Reading a minibinder interface on a YbjN domain-containing protein

The surface covered here belongs to a YbjN domain-containing protein from Acidithiobacillaceae. It is a face of beta strands bordered by loops, with aromatic, aliphatic and charged side chains exposed. A 68-residue minibinder meets it with its first helix, its third helix and the loop that follows. All structures and binding effects in this document are inferred by computation, and none is observed in an experiment.

Target sequence: MNHVEVVEKLFMELEWEAKMLPDYPVMTCALQVPNGTLDIFCHVHADRERILFYLRPQNLDITANKRLAVAEFVTRANYGLSLGNFELDMEDGEINFKTILQAPEAVLSTALLRPYLLLGVETINHYLPGLDKVLAGQETPAAAIKALETGTAVH

Starting binder: SREERVKAIVRRAASYLKEGDAKKAKEYIRSLDLTEEILEDIKVRIRGVLMYLKRLGIANIKIREVFE

The two are predicted to dock like this:
């Protein structure tokens, strides 16, 4: 199976309602998780043998006055992650959790790809309560991360 | 089919978005008087278009500029 076909099969196996974009190598999906609603985007770069997952809290852009606090939050969250990372665009407040797999068609399978999506979902869900507290001004970034990481490890 | 109708709407809206014309995309979608269900399907797909266009450096349009 080519890269697109493996991604399509993965979403089908998970029974998630994913949509292929016309004329774009992108699948989109909305997913309910315990701590919010996620938008999931899968970008397929077949010429580079690369698949990217972007996961973000639905309808959230970080306002300019919160970007430095969120930048510290995601920097602290990223340190020590074994797979994937948060991204924050300091110009417009877009926030994502990103995972990347690069693999040839000969070895690509849904079993290989699945942890890159599911660990990403688990990780962003784990950090969402801390992100929400930082956005609400209820916790400093350092305190929010400390609370999340002394409880349950996602690394 | 419904899927083909949705794909055609997204393709045309995306053509305006590639030109940076969020207002045209918004006016086009509003002109179709879509059901809530179809509109939500289109919104999900347009989020994907907008993200992809931003990653390519073609446009940086926010979802609210199209649907609000």
């Amino acid at each position: 199976m080519n890269h697109v076909e493996v991604v399509e099969k993965l979403f089908m196996e998970l029974e998630w309602e994913a949509k292929m974009l016309p004329d774009y190598p992108v699948m989109t999906c909305a997913l309910q998780v315990p701590n919010g609603t996620l938008d999931i985007f899968c970008h397929v770069h077949a010429d580079r043998e690369r698949i990217l997952f972007y996961l973000r809290p639905q309808n959230l852009d970080i306002t300019a006055n919160k970007r430095l606090a969120v930048a510290e939050f995601v920097t602290r969250a990223n340190y020590g992650l074994s797979l994937g990372n948060f991204e924050l665009d300091m110009e417009d407040g877009e926030i994502n959790f990103k995972t990347i797999l690069q693999a040839p068609e000969a070895v690509l399978s849904t079993a290989l790809l699945r942890p890159y999506l599911l660990l990403g979902v688990e990780t962003i869900n784990h950090y969402l309560p801390g992100l929400d507290k930082v956005l609400a001004g209820q916790e400093t970034p350092a305190a929010a991360i400390k609370a999340l990481e002394t409880g349950t490890a996602v690394h | 089919s419904r899927e083909e109708r949705v794909k055609a709407i997204v393709r045309r809206a995306a053509s305006y978005l590639k030109e940076g014309d969020a207002k045209k995309a918004k006016e086009y979608i509003r002109s179709l008087d879509l059901t809530e269900e179809i509109l939500e399907d289109i919104k999900v797909r347009i989020r994907g278009v907008l993200m992809y266009l931003k990653r390519l450096g073609i446009a940086n349009i926010k979802i609210r500029e199209v649907f609000e």

Each design is made from the working design, meaning the best so far, and compared with it. Mutations are always in the binder.

Problem 1. True or false: R47H would boost the binder's predicted affinity for the target.

Solution. False; predicted affinity goes down. R47, in helix 3, forms a salt bridge with target D39 and lies against target F41 and Q58. The shorter, mostly neutral histidine keeps F41, loses the other partners and touches target R56. These changes alone do not establish the cause of the drop. The starting binder remains the working design.

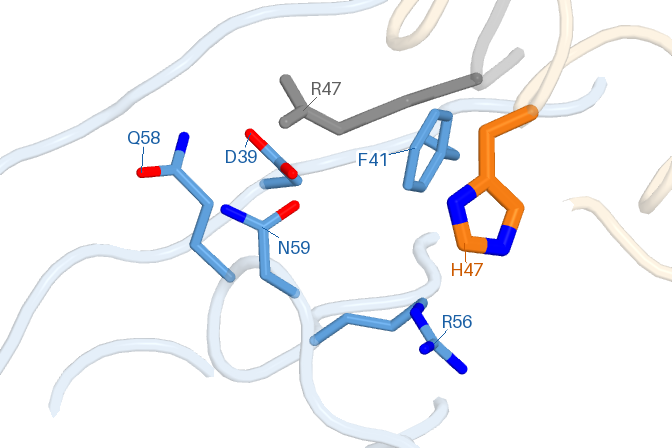
R47H beside target D39, F41, R56 and Q58, with the old side chain gray, the new one orange and target residues blue. Here and below, any dashes link polar atoms that lie close in one sampled model; a bond that most other predictions lack is treated as absent in the text.

Problem 2. Describe how R11Q+Y52E is expected to bind compared with the working design.

Solution. It is predicted to bind far more weakly. In helix 1, Q11 still touches target P22 but gives up arginine's salt bridge with target D23. In helix 3, Y52 rests against target Y24, P25, V26 and H43, whereas E52 keeps Y24 and hydrogen bonds to H43. Losing an ion pair and placing a carboxylate on a largely nonpolar patch could both hurt, and their effects cannot be separated. Neither mutation is kept.

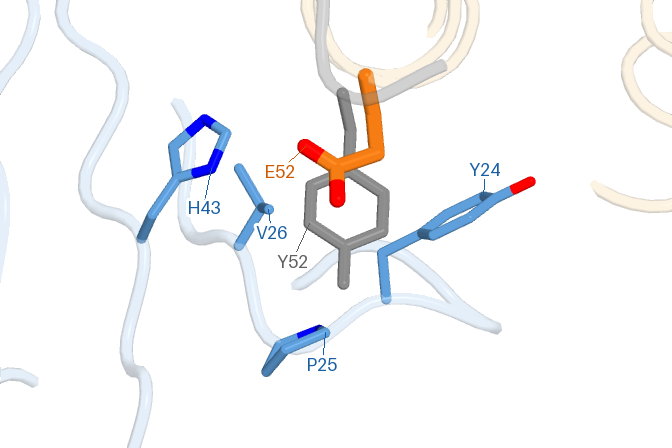
Y52E with target Y24, P25, V26 and H43.

Problem 3. Is Y52L+R64L a stronger or weaker predicted binder than the working design?

Solution. Stronger, by prediction. L52 loses target P25 but retains Y24, V26 and H43, and binder V49 picks up target L21. In the loop, L64 drops arginine's salt bridge with target D61 and finds no lasting partner. A compact hydrophobic side chain plausibly suits the patch under position 52, though neither mutation can claim the gain alone. Both enter the working design.

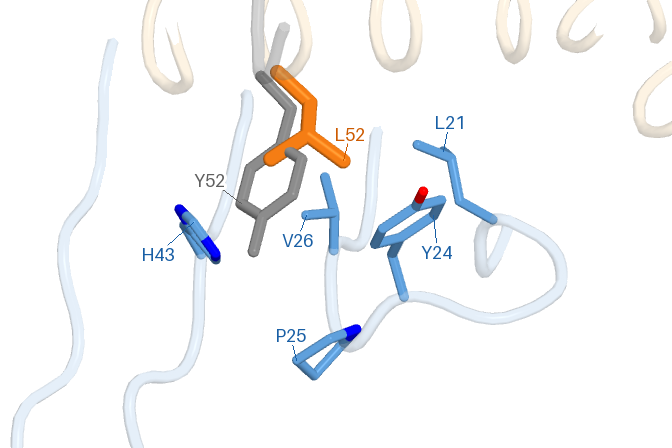
Y52L with target L21, Y24, P25, V26 and H43.

Problem 4. A supervisor asks you to check: is the M51F version a better predicted binder than the working design?

Solution. No, the two are computed to be on par. M51, in helix 3, sits against the rings of target F41 and Y54. Phenylalanine keeps these and also reaches target V26 and H43, while binder R45 loses its hydrogen bond to the backbone of target M20. The site appears to accept either hydrophobic side chain. M51 stays.

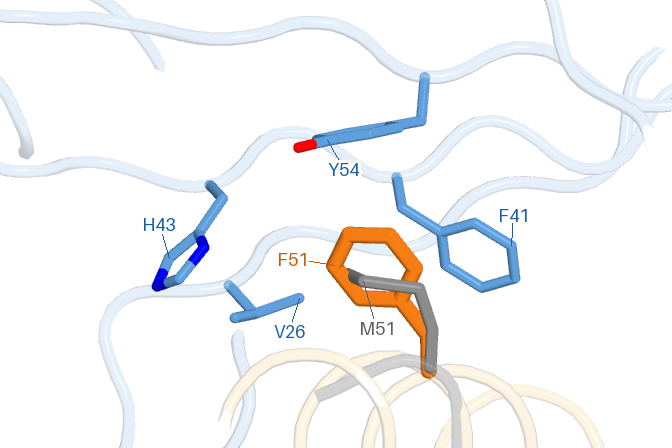
M51F with target V26, F41, H43 and Y54.

Problem 5. Say whether K54R raises predicted binding.

Solution. It doesn't; it lowers it in the model. Binder K54, in helix 3, pairs with an acidic cluster of target D89, D92 and E94. Arginine keeps the bridges to the aspartates but merely touches E94, and binder R55 switches from E94 to target E87. Lysine's compact charged tip probably fits this cluster better than a broad guanidinium group. K54 stays.

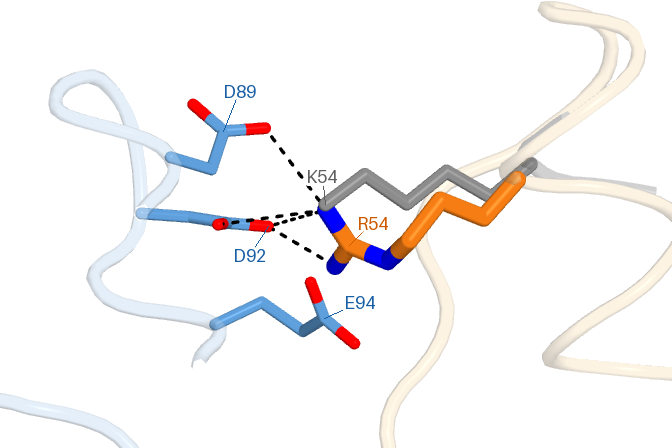
K54R with target D89, D92 and E94.

Problem 6. True or false: R47S would boost predicted affinity.

Solution. False; predicted affinity stays about level. Serine gives up the salt bridge with target D39 and the contact with target Q58, keeping only target F41. The bridge therefore seems dispensable, and its loss is an unlikely explanation for R47H. The histidine ring may fit poorly where a small or flexible side chain is tolerated. R47 stays.

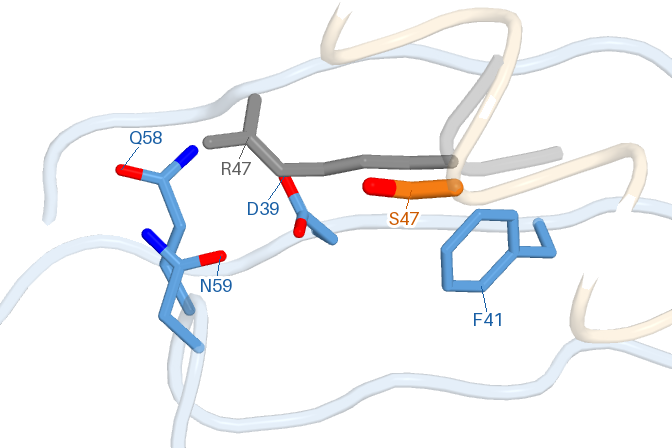
R47S with target D39, F41, Q58 and N59.

Problem 7. Describe how G48F is expected to bind compared with the working design.

Solution. It is predicted to bind more weakly. G48, in helix 3, only grazes target L21, T28 and F41. Phenylalanine presses against these and target D39, but neighboring contacts suffer: binder D41 no longer lies against target K19, binder R47 leaves F41, and binder R45 loses its hydrogen bond to target M20. Glycine likely lets the helix sit close to the strands, and a large ring disturbs that fit. G48 stays.

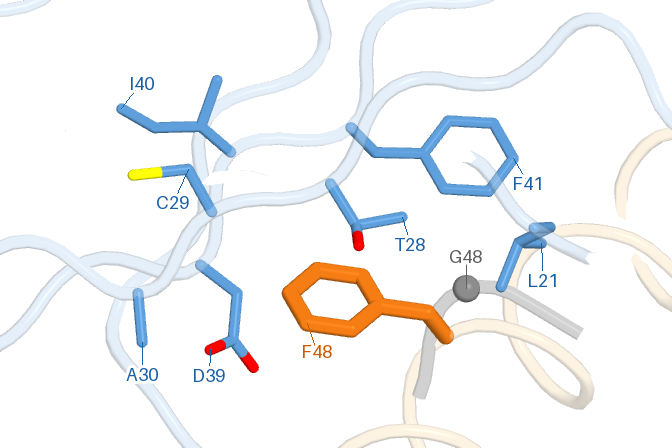
G48F with target L21, T28, D39 and F41.

Problem 8. Is R45Y a stronger or weaker predicted binder than the working design?

Solution. Stronger, according to the model. R45, in helix 3, hydrogen bonds to the backbone of target M20 but holds its positive charge close to target K19. Tyrosine lies along K19 and target L21 and P22. Relief of repulsion and added nonpolar contact probably outweigh the loss of both that hydrogen bond and binder D41's salt bridge with K19. Y45 joins the working design.

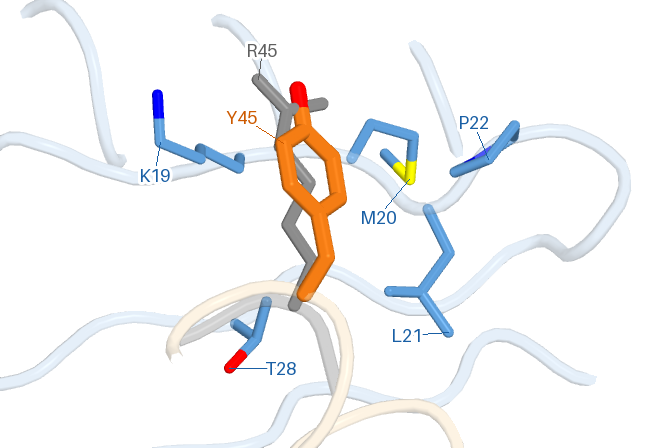
R45Y with target K19, M20, L21 and P22.

Problem 9. A colleague wants a second opinion: is V44A+M51F a better predicted binder than the working design?

Solution. No, it is computed to be a far poorer one. V44, in helix 3, touches target K19 and makes a backbone hydrogen bond to target T28; alanine keeps only K19. F51 again spreads over target V26, F41, H43 and Y54. Helix 1 contacts also change, with binder V10 and R11 coming away from target P22. Since M51F was harmless earlier, suspicion falls on V44A, whose smaller side chain may let the binder shift. Neither mutation is kept.

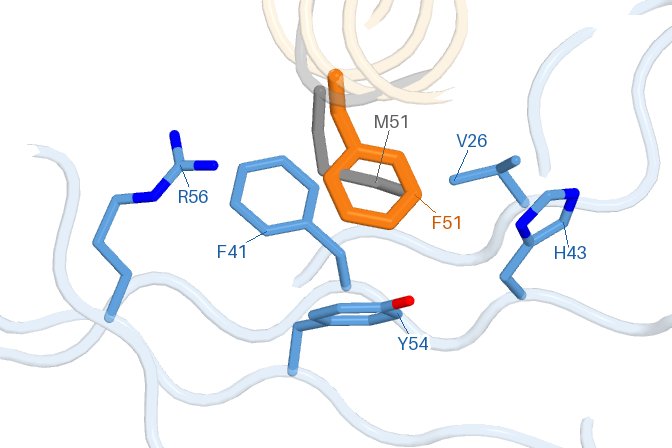
M51F, as part of V44A+M51F, with target V26, F41, H43 and Y54.

Problem 10. Say whether M51F alone raises predicted binding now that the working design carries Y45.

Solution. It doesn't; modelled binding is essentially flat. The ring adds target V26 and H43 to methionine's partners, target F41 and Y54, with no changes elsewhere. This points to V44A as the source of the previous large drop, at least alongside F51. M51 stays.

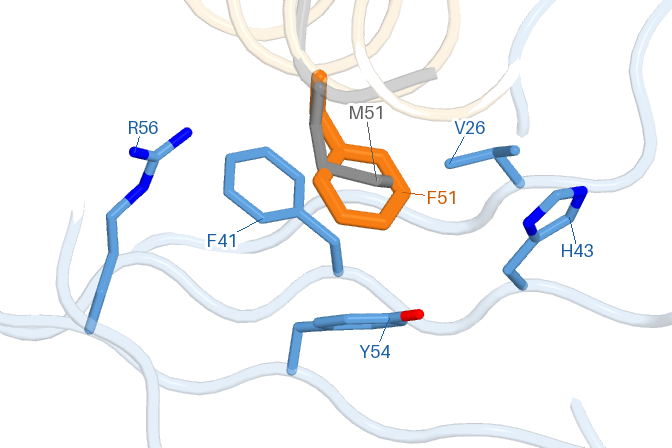
M51F with target V26, F41, H43 and Y54.

Problem 11. True or false: M51E would boost predicted affinity.

Solution. False; predicted affinity falls sharply. The variant cannot be placed reliably on the target, so its contacts are unknown. Methionine and phenylalanine both cover target F41 and Y54, and a carboxylate there would probably shed water without finding a compensating partner. The mutation is dropped.

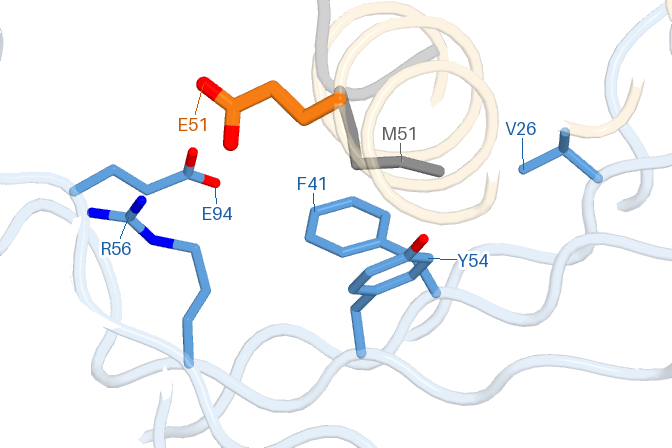
M51E laid onto the earlier design's pose, with target V26, F41, Y54, R56 and E94.

Problem 12. Describe how E3Q is expected to bind compared with the working design.

Solution. It is predicted to bind much as the working design does. E3, early in helix 1, just brushes target K19, and glutamine has no persistent target contact. Binder D41 regains its salt bridge with K19, to no evident benefit. A negative charge seems unnecessary at position 3. E3 stays.

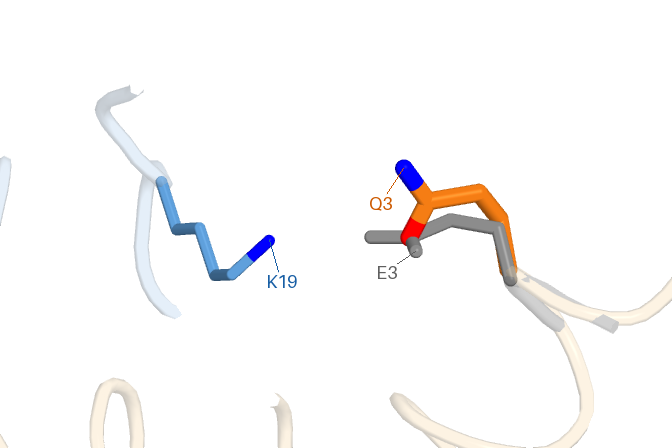
E3Q with target K19.

Problem 13. Is K62R a stronger or weaker predicted binder than the working design?

Solution. Neither; it is computed to be about on par. From the loop after helix 3, both side chains form salt bridges with target D61 and D92, although arginine lies less snugly against D92. Unlike position 54, this site appears to accept either positive group, perhaps because a loop can adjust. K62 stays.

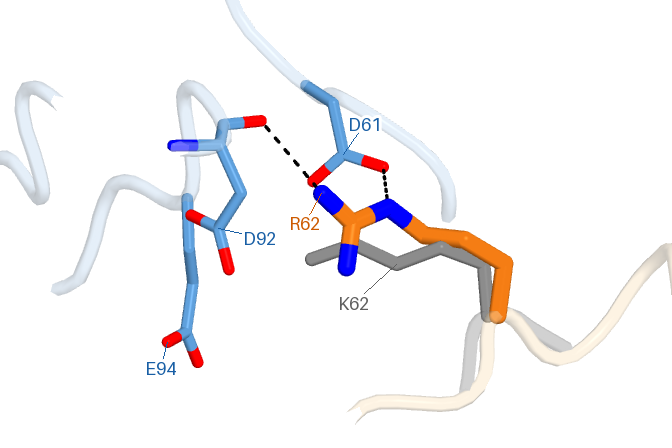
K62R with target D61, D92 and E94.

Problem 14. A supervisor asks you to check: is the A14M version a better predicted binder than the working design?

Solution. Yes, it is the better binder in the model. A14, in helix 1, has no stable target contact in the working design, while methionine reaches the ring of target Y24. Binder D41 also recovers its bridge with target K19, and binder L52 loses target H43. The long, flexible hydrophobic side chain likely helps by covering more of Y24. M14 joins the working design.

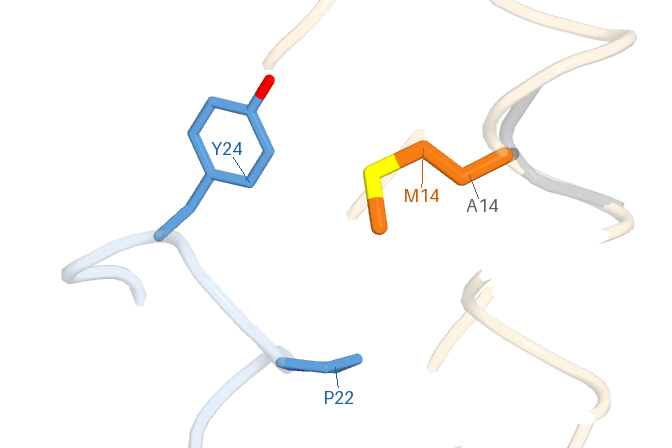
A14M with target P22 and Y24.

Problem 15. Say whether V10I raises predicted binding.

Solution. It doesn't; modelled binding is about unchanged. Valine and isoleucine both rest on target P22 from helix 1, and the extra carbon finds no new partner. Either branched side chain seems sufficient. V10 stays.

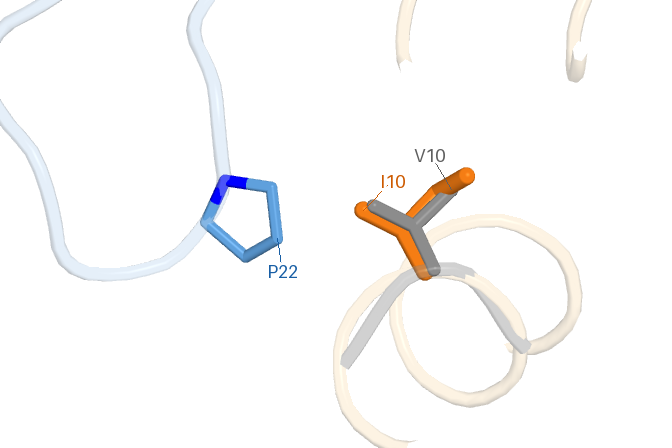
V10I with target P22.

Problem 16. True or false: E3L would boost predicted affinity.

Solution. False; predicted affinity drops steeply, and the model finds no dependable bound arrangement. The faint contact between E3 and target K19 does not explain this, since glutamine loses it harmlessly. This position may need a polar side chain, but the cause is uncertain. E3 stays.

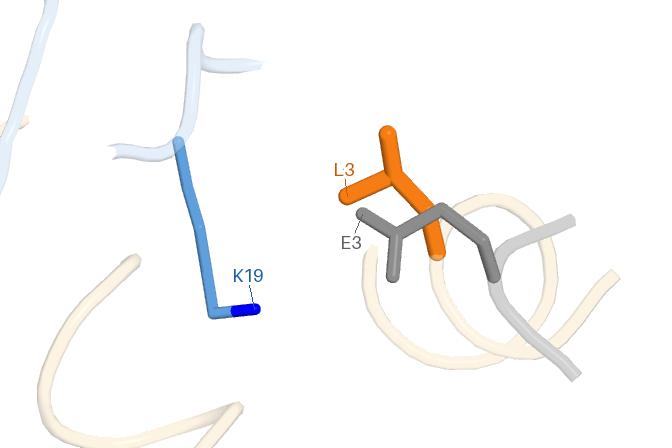
E3L laid onto the earlier design's pose, with target K19.

The best design overall carries A14M+R45Y+Y52L+R64L. It is predicted to bind far better than the starting binder, and its interface is modelled with confidence.

Final binder: SREERVKAIVRRAMSYLKEGDAKKAKEYIRSLDLTEEILEDIKVYIRGVLMLLKRLGIANIKILEVFE

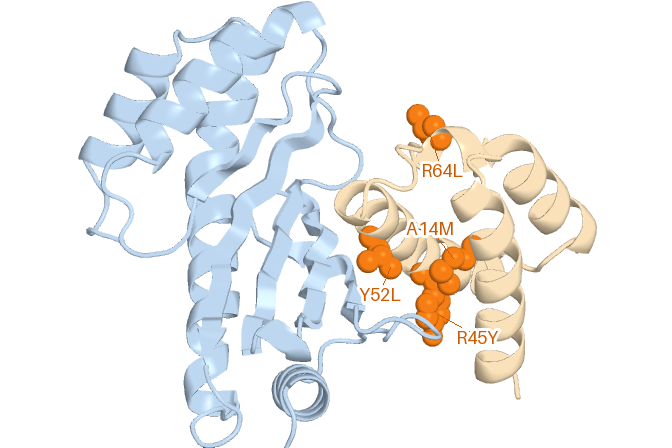
The whole final complex, with the target pale blue, the binder pale orange and side chains that differ from the start as orange spheres.

What does this target want? The predictions favor nonpolar cover for its strands and the loop from K19 to Y24. Binder position 45 does well with tyrosine along target K19, L21 and P22, and position 14 with methionine on target Y24. Position 51 takes methionine or phenylalanine over target F41 and Y54, and position 10 takes valine or isoleucine on target P22. Leucine at 52 suits target Y24 and V26, though it is tested only with R64L. Near target T28, the models favor keeping binder V44 and G48.

At the acidic cluster of target D89, D92 and E94, the predictions favor lysine at binder position 54, while lysine or arginine at 62 serves target D61 and D92. Binder R11 and R55 keep bridges to target D23 and E94, but neither is tested alone, and the bridge from binder R47 appears optional. The predictions argue against glutamate at binder position 51 and possibly 52, a positive charge at 45, a bulky ring at 48, alanine at 44, histidine at 47, arginine at 54 and leucine at 3.